A tryptophan in a loop is the most distinctive residue of this site on the target, a winged helix-turn-helix domain-containing protein. The helices on either side of it present leucines, a methionine and an alanine, along with several charged and polar side chains.

The target sequence is: MKIFITDKQKAELEHLHDTSRDKRVCDRIKAVLLASEGWSSAMIAQALRLHETTVNQHINDYVNTRKLKPENGGSASRLCAEKTALLISYLSQHLFHHAHDIVAYVEHRWAIRFSIPGMNKWLHRHGFSGFVE

The starting design, a 71-residue minibinder, is: SIARLIRAAERLLSRPNLSRIARIILNDFLRTFRRRAAAAEDGDDDDEDEDEDEEELMRPAIRIVKFIRSQ

The predicted pose of the binder on its target:
Amino acid sequence: MKIFITDKQKAELEHLHDTSRDKRVCDRIKAVLLASEGWSSAMIAQALRLHETTVNQHINDYVNTRKLKPENGGSASRLCAEKTALLISYLSQHLFHHAHDIVAYVEHRWAIRFSIPGMNKWLHRHGFSGFVE
Amino acid sequence: SIARLIRAAERLLSRPNLSRIARIILNDFLRTFRRRAAAAEDGDDDDEDEDEDEEELMRPAIRIVKFIRSQ
């Protein structure tokens, strides 16, 4: 199975691999990079000395995270401190029932796209709850 | 043999087009191979049971080296 990653994603993964001392993090990154170069899960498992099911889990987790989040990384890193303060103020003054409405507002206002899970994580981090049912 | 596998991996590492992650994999294999080769030199005449463990390591390593070579 071959996955496709951008040059930016590849550089980010390589940097994280170079700076991490956690073997489990490094194995996860290696699995994704090898899959992007066309290695089969069986070959990756042999190279990393992992079970093939573990390799598949690492690859699927990365692919699914990418499908559920903008490629621009985590929600908090997309909003500077000023925009974060403005969004917190707006949410404190308005009633929202669904995270997708907040995602639409942020995209309209600043042309910044959040995934629904990314917005939920941001909301929880900043003390907002009860938006997603 | 393990010496032959070490030389094969070293030749692949000299290629300019080898990807960064493939280099990391080959270097990990080399570290393991060299450690095992040093241990074998210390007791290679009397230790036939390690041939089975070497085969389990060597077979996947040979397959990986051949795969990288074919790239």

All structures here are models, and each verdict rests on a prediction for the interface, not on a measured affinity.

At the start, the binder's second helix lays Ile21 and Ile25 against the target around Leu34, flanked by salt bridges from binder Arg20 and Asp28. Its third helix brings Ile64, Phe67 and Ile68 to the target's tryptophan, Trp39. Every substitution is made in the binder, and each mutant is built on and compared with the best design so far, called the reference.

## Mutant 1: positions 63 and 64

Changing arginine 63 to phenylalanine and isoleucine 64 to tryptophan gives a mutant that underperforms in silico. Position 63 trades its hydrogen bond to target Gln46 for packing against that residue and Met43. Binder Trp64 keeps target Trp39 and Ala47 as neighbors but loses Met43. Either the missing hydrogen bond or the added bulk could be responsible.

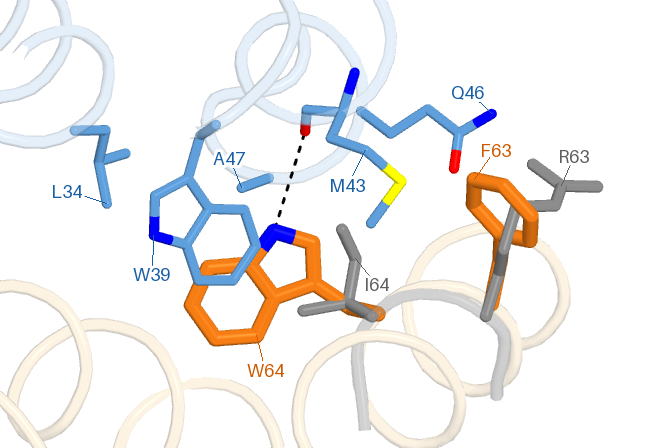
Arginine 63 to phenylalanine and isoleucine 64 to tryptophan near target Trp39, Met43 and Gln46, with old side chains gray, new ones orange and target residues blue. The close-ups each come from a single predicted structure, whose polar contacts are dashed; the description keeps to bonds found in a majority of the models.

## Mutant 2: positions 20 and 44

Arginine 20 to lysine, with aspartate 44 to valine, leaves the prediction essentially unchanged. Lysine keeps the salt bridge to target Asp18 and still touches Glu14, though it no longer pairs with that charge. Binder position 44 has no lasting target contact in either form. The bridge from binder Asp28 to target Lys30 also disappears, suggesting that some salt bridges here are dispensable. The starting design remains the reference.

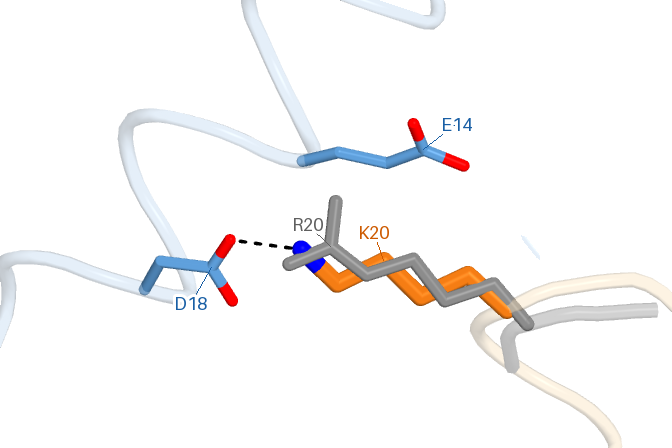
Arginine 20 to lysine beside target Glu14 and Asp18.

## Mutant 3: positions 28 and 67

Aspartate 28 to phenylalanine and phenylalanine 67 to leucine are together strongly disfavored by the calculation. In the reference, the aspartate pairs with target Lys30, and the phenylalanine lies against target Trp39 and Met43. The mutant cannot be placed reliably on the target, so there are no new contacts to interpret, and neither substitution can be singled out.

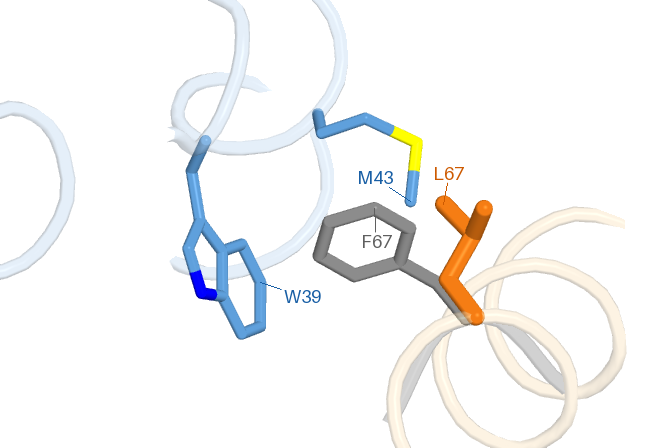
Phenylalanine 67 to leucine, laid onto the reference's pose beside target Trp39 and Met43.

## Mutant 4: positions 20 and 21

Changing arginine 20 to histidine and isoleucine 21 to phenylalanine is predicted to destabilize the complex severely. Again no trustworthy binding arrangement emerges. A mostly neutral histidine is unlikely to reproduce the salt bridges to target Glu14 and Asp18, and phenylalanine may be too large for the isoleucine's place among target Lys30, Leu33 and Leu34.

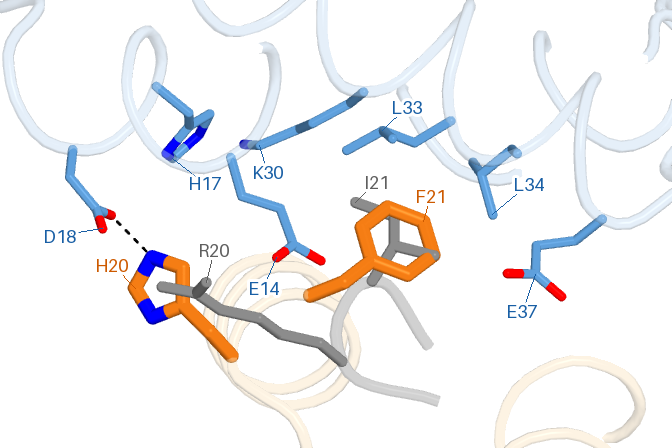
Arginine 20 to histidine and isoleucine 21 to phenylalanine near target Glu14, Asp18, Leu33 and Leu34.

## Mutant 5: positions 22 and 63

With alanine 22 to glutamine and arginine 63 to asparagine, the mutant outperforms the reference in silico. Glutamine reaches target Trp39, whereas alanine had no consistent partner, and asparagine preserves the hydrogen bond to target Gln46 with a shorter side chain.

Elsewhere, binder Ile24, Phe29 and Ile64 gain contact with target His17, Ala47 and Gln46, respectively, while binder Ile25 leaves Ala47. The benefit may therefore come partly from a resettling of both helices. Both substitutions are carried forward.

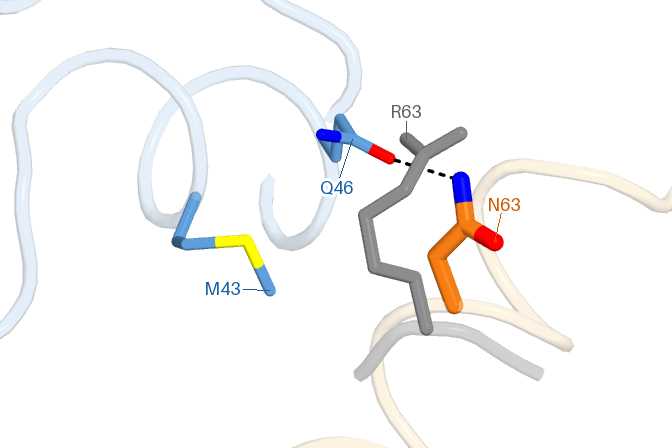
Arginine 63 to asparagine beside target Met43 and Gln46.

## Mutant 6: positions 60 and 64

Proline 60 to threonine, combined with isoleucine 64 to tryptophan, is computed to be highly unfavorable. Threonine touches target Gln46 as proline did. The tryptophan reaches target Leu34 and hydrogen-bonds to the Met43 backbone, but gives up Gln46, which also loses its hydrogen bond to binder Asn63. A large side chain may thus make new contacts while displacing a neighbor, although the threonine could share the blame.

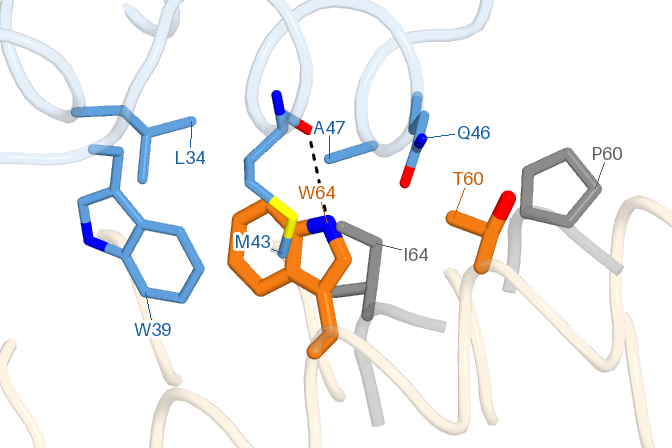
Proline 60 to threonine and isoleucine 64 to tryptophan near target Leu34, Trp39, Met43 and Gln46.

## Mutant 7: positions 20 and 21

Arginine 20 to tyrosine and isoleucine 21 to valine are jointly favored by the calculation. In place of the arginine's salt bridges, tyrosine lies against target Glu14, His17, Asp18 and Leu33, and forms hydrogen bonds with His17, Asp18 and the Glu14 backbone. A ring tipped with a hydroxyl plausibly suits this partly polar, partly nonpolar surface.

Valine retains the isoleucine's contacts with target Lys30, Leu33 and Leu34, and binder Ile25 returns to target Ala47. The two contributions cannot be separated, and both substitutions enter the reference.

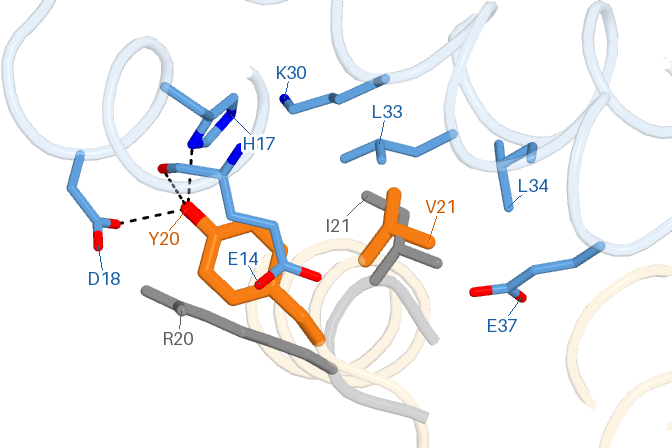
Arginine 20 to tyrosine and isoleucine 21 to valine near target Glu14, His17, Asp18 and Leu33.

## Mutant 8: positions 19 and 20

The mutant carrying serine 19 to arginine and tyrosine 20 to arginine underperforms in silico. Binder Arg19 touches target Glu37 without the serine's hydrogen bond, and sits near the like charge of target Lys10. Binder Gln22 also loses a hydrogen bond to that glutamate. Position 20 regains its salt bridges but surrenders target His17 and Leu33. The restored charge pairs apparently do not offset these changes.

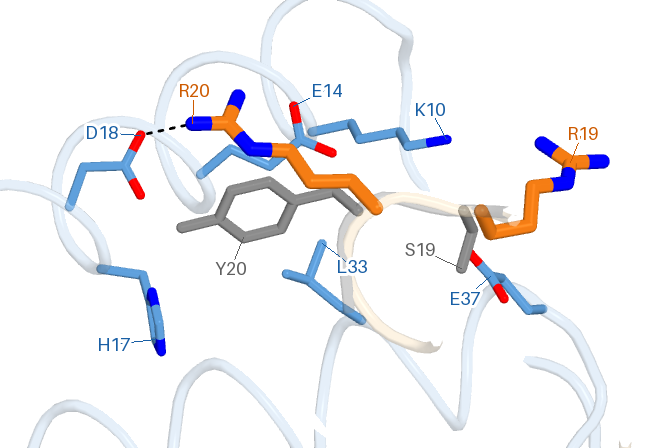
Serine 19 to arginine and tyrosine 20 to arginine near target Lys10, Glu14, Asp18 and Glu37.

## Mutant 9: positions 60 and 67

Proline 60 to leucine, with phenylalanine 67 to leucine, is predicted to destabilize the complex greatly. Position 60 still meets target Gln46, but position 67 loses target Met43 and keeps only Trp39. Binder Gln22 withdraws from target Trp39, and binder Asn63 and Ile64 lose their hold on target Gln46. These scattered losses suggest that the binder seats less well.

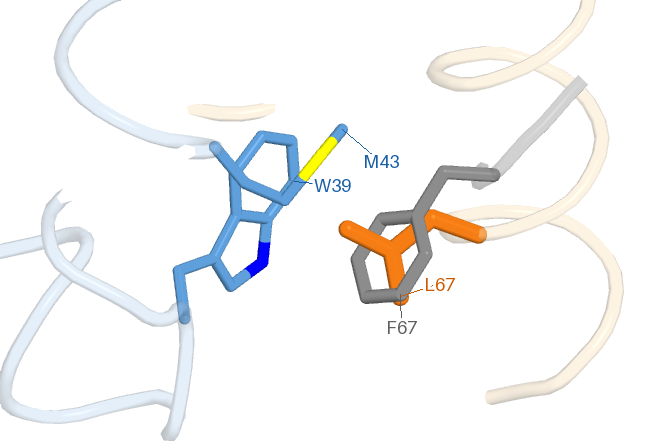
Phenylalanine 67 to leucine beside target Trp39 and Met43.

## Mutant 10: positions 24 and 64

Changing isoleucine 24 to alanine and isoleucine 64 to valine is computed to be favorable. Where the isoleucine rested on target His17, alanine only grazes His17 and Lys30. Valine keeps target Trp39, Gln46 and Ala47 but drops Met43, and binder Gln22 no longer lies against Trp39. Lost contacts do not explain a gain, though smaller side chains might ease crowding. This mutant becomes the reference.

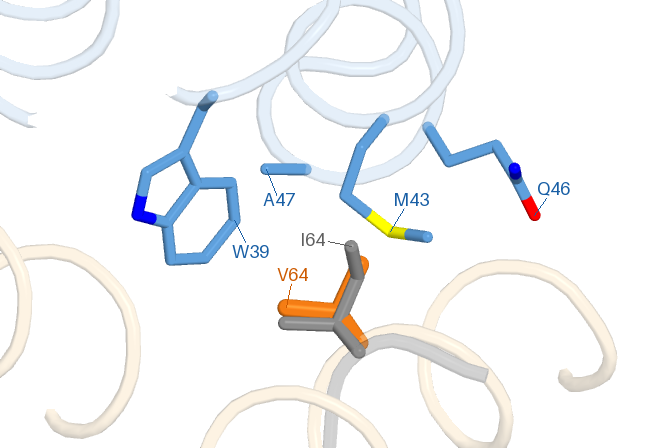
Isoleucine 64 to valine among target Trp39, Met43, Gln46 and Ala47.

## Mutant 11: positions 37 and 67

Alanine 37 to leucine and phenylalanine 67 to histidine are together neutral in the calculation. Binder position 37 has no regular target partner before or after. Histidine touches target Trp39 and Met43 just as phenylalanine does, hinting that a flat ring matters more here than hydrophobicity alone. The reference is unchanged.

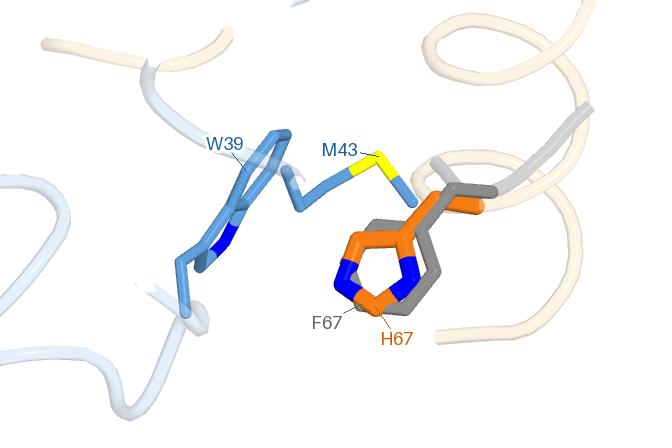
Phenylalanine 67 to histidine beside target Trp39 and Met43.

## Mutant 12: positions 19 and 56

Serine 19 to threonine, paired with glutamate 56 to glutamine, makes little computed difference. Threonine also carries a hydroxyl, and it keeps the hydrogen bond to target Glu37 while adding some packing there. Neither residue at binder position 56 engages the target steadily, and neither substitution is kept.

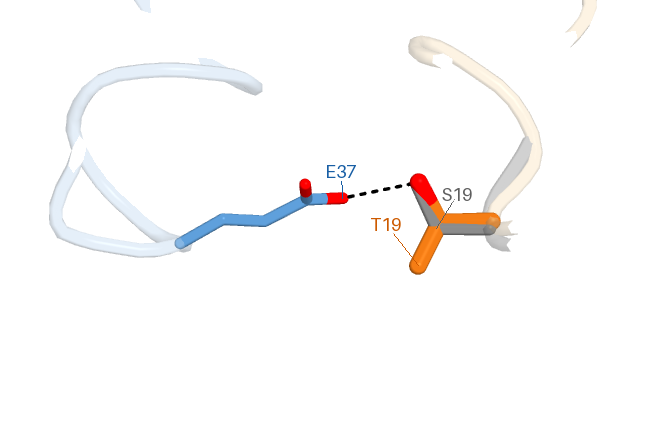
Serine 19 to threonine beside target Glu37.

## Mutant 13: positions 21 and 68

The pairing of valine 21 to alanine with isoleucine 68 to phenylalanine is disfavored by the calculation. Alanine still touches target Leu33 and Leu34 but no longer reaches Lys30, while position 68 stays on target Trp39. Binder Tyr20 loses target Leu33, binder Ile25 shifts from target Leu34 and Ala47 to Trp39, and binder Asn63 gains packing with target Gln46. An underfilled position 21 or a bulkier position 68 could drive this rearrangement.

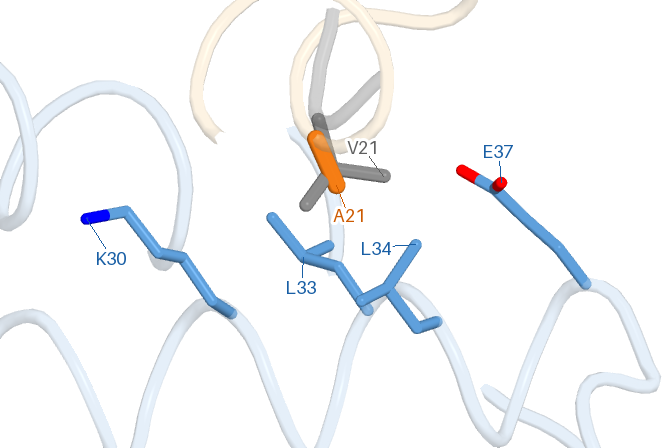
Valine 21 to alanine near target Lys30, Leu33 and Leu34.

## Mutant 14: positions 19 and 25

With serine 19 to threonine and isoleucine 25 to valine, the mutant roughly matches the reference in silico. Threonine again preserves the hydrogen bond to target Glu37. Valine keeps target Ala47 but falls short of Lys30 and Leu34, so position 25 seems to tolerate some trimming. The reference stays as it is.

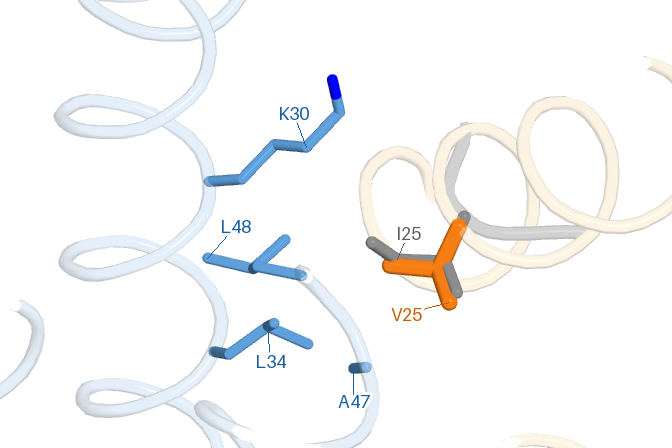
Isoleucine 25 to valine near target Lys30, Leu34 and Ala47.

## Mutant 15: positions 19 and 20

Changing serine 19 to histidine and tyrosine 20 to asparagine makes the design underperform in silico by a wide margin. Histidine touches target Glu37 but lacks the serine's hydrogen bond. Asparagine sustains none of the tyrosine's contacts with target Glu14, His17, Asp18 and Leu33, probably because it is too short. Binder Gln22 returns to target Trp39, which evidently does not compensate.

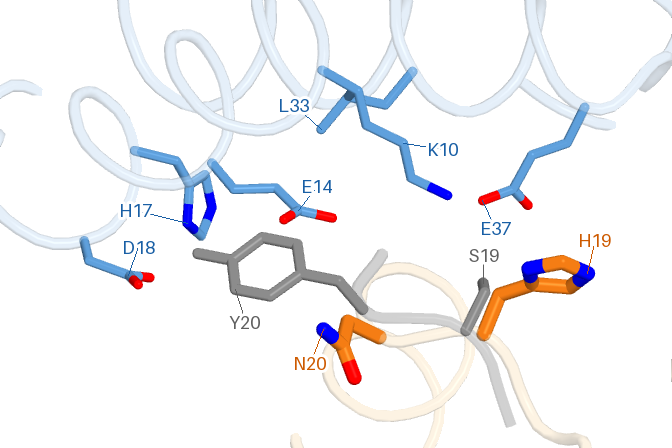
Serine 19 to histidine and tyrosine 20 to asparagine near target Glu14, His17, Asp18 and Glu37.

## Mutant 16: positions 57 and 67

Leucine 57 to tryptophan, with phenylalanine 67 to isoleucine, is computed to be very unfavorable. The leucine only brushed target Arg49, whereas the tryptophan lies against it and adds a backbone hydrogen bond. Isoleucine still touches target Trp39 and Met43. The contacts do not account for the decline, although it matches the other mutants lacking a ring at binder position 67.

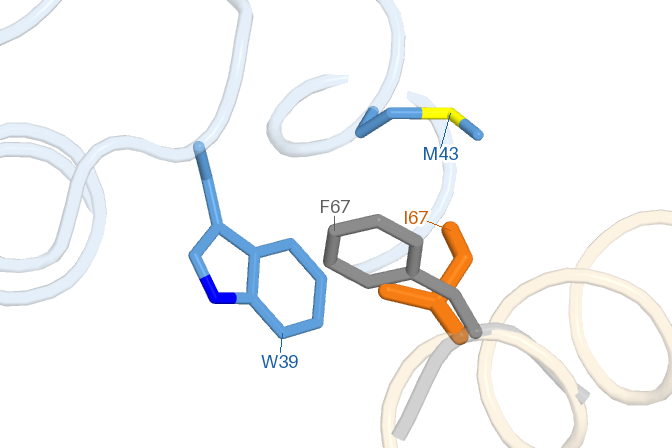
Phenylalanine 67 to isoleucine beside target Trp39 and Met43.

## The resulting design

The best design overall is mutant 10, which far outperforms the starting design in silico and has a confidently predicted interface. It carries arginine 20 to tyrosine, isoleucine 21 to valine, alanine 22 to glutamine, isoleucine 24 to alanine, arginine 63 to asparagine and isoleucine 64 to valine.

Its sequence is: SIARLIRAAERLLSRPNLSYVQRAILNDFLRTFRRRAAAAEDGDDDDEDEDEDEEELMRPAINVVKFIRSQ

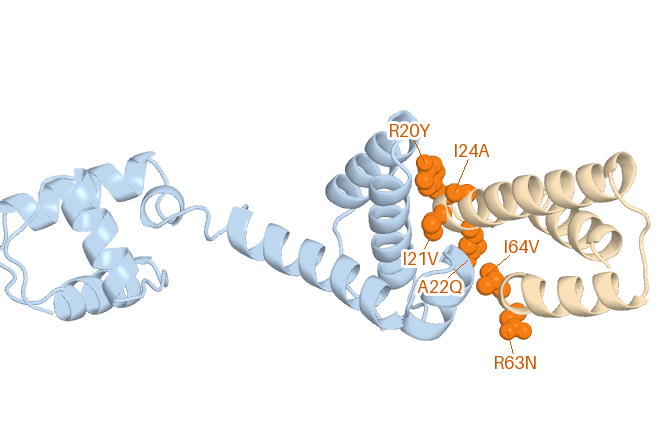
The whole final complex, with the target pale blue, the binder pale orange and side chains that differ from the start as orange spheres.

## What the predictions favor

Because substitutions come in pairs, preferences at single positions are inferences. Around the start of the binder's second helix, the predictions favor serine or threonine at 19 to hydrogen-bond with target Glu37, and tyrosine at 20 to span target Glu14, His17, Asp18 and Leu33. They favor modest branched side chains at binder positions 21 and 25, facing the target's Leu34 and Ala47 region. The best design also has glutamine at 22 and a small alanine at 24, and retains Asp28 opposite target Lys30 and Phe29 against target Ala47.

On the third helix, the predictions favor keeping Pro60 and a hydrogen-bonding residue such as Asn63 beside target Gln46. Around target Trp39, they favor a compact valine at 64, a flat phenylalanine or histidine ring at 67 that also covers target Met43, and isoleucine at 68.

The choices to avoid in the binder, seen only in disfavored mutants, include arginine or histidine at 19, histidine or asparagine at 20, alanine or phenylalanine at 21, tryptophan at 64, and an aliphatic side chain in place of the ring at 67.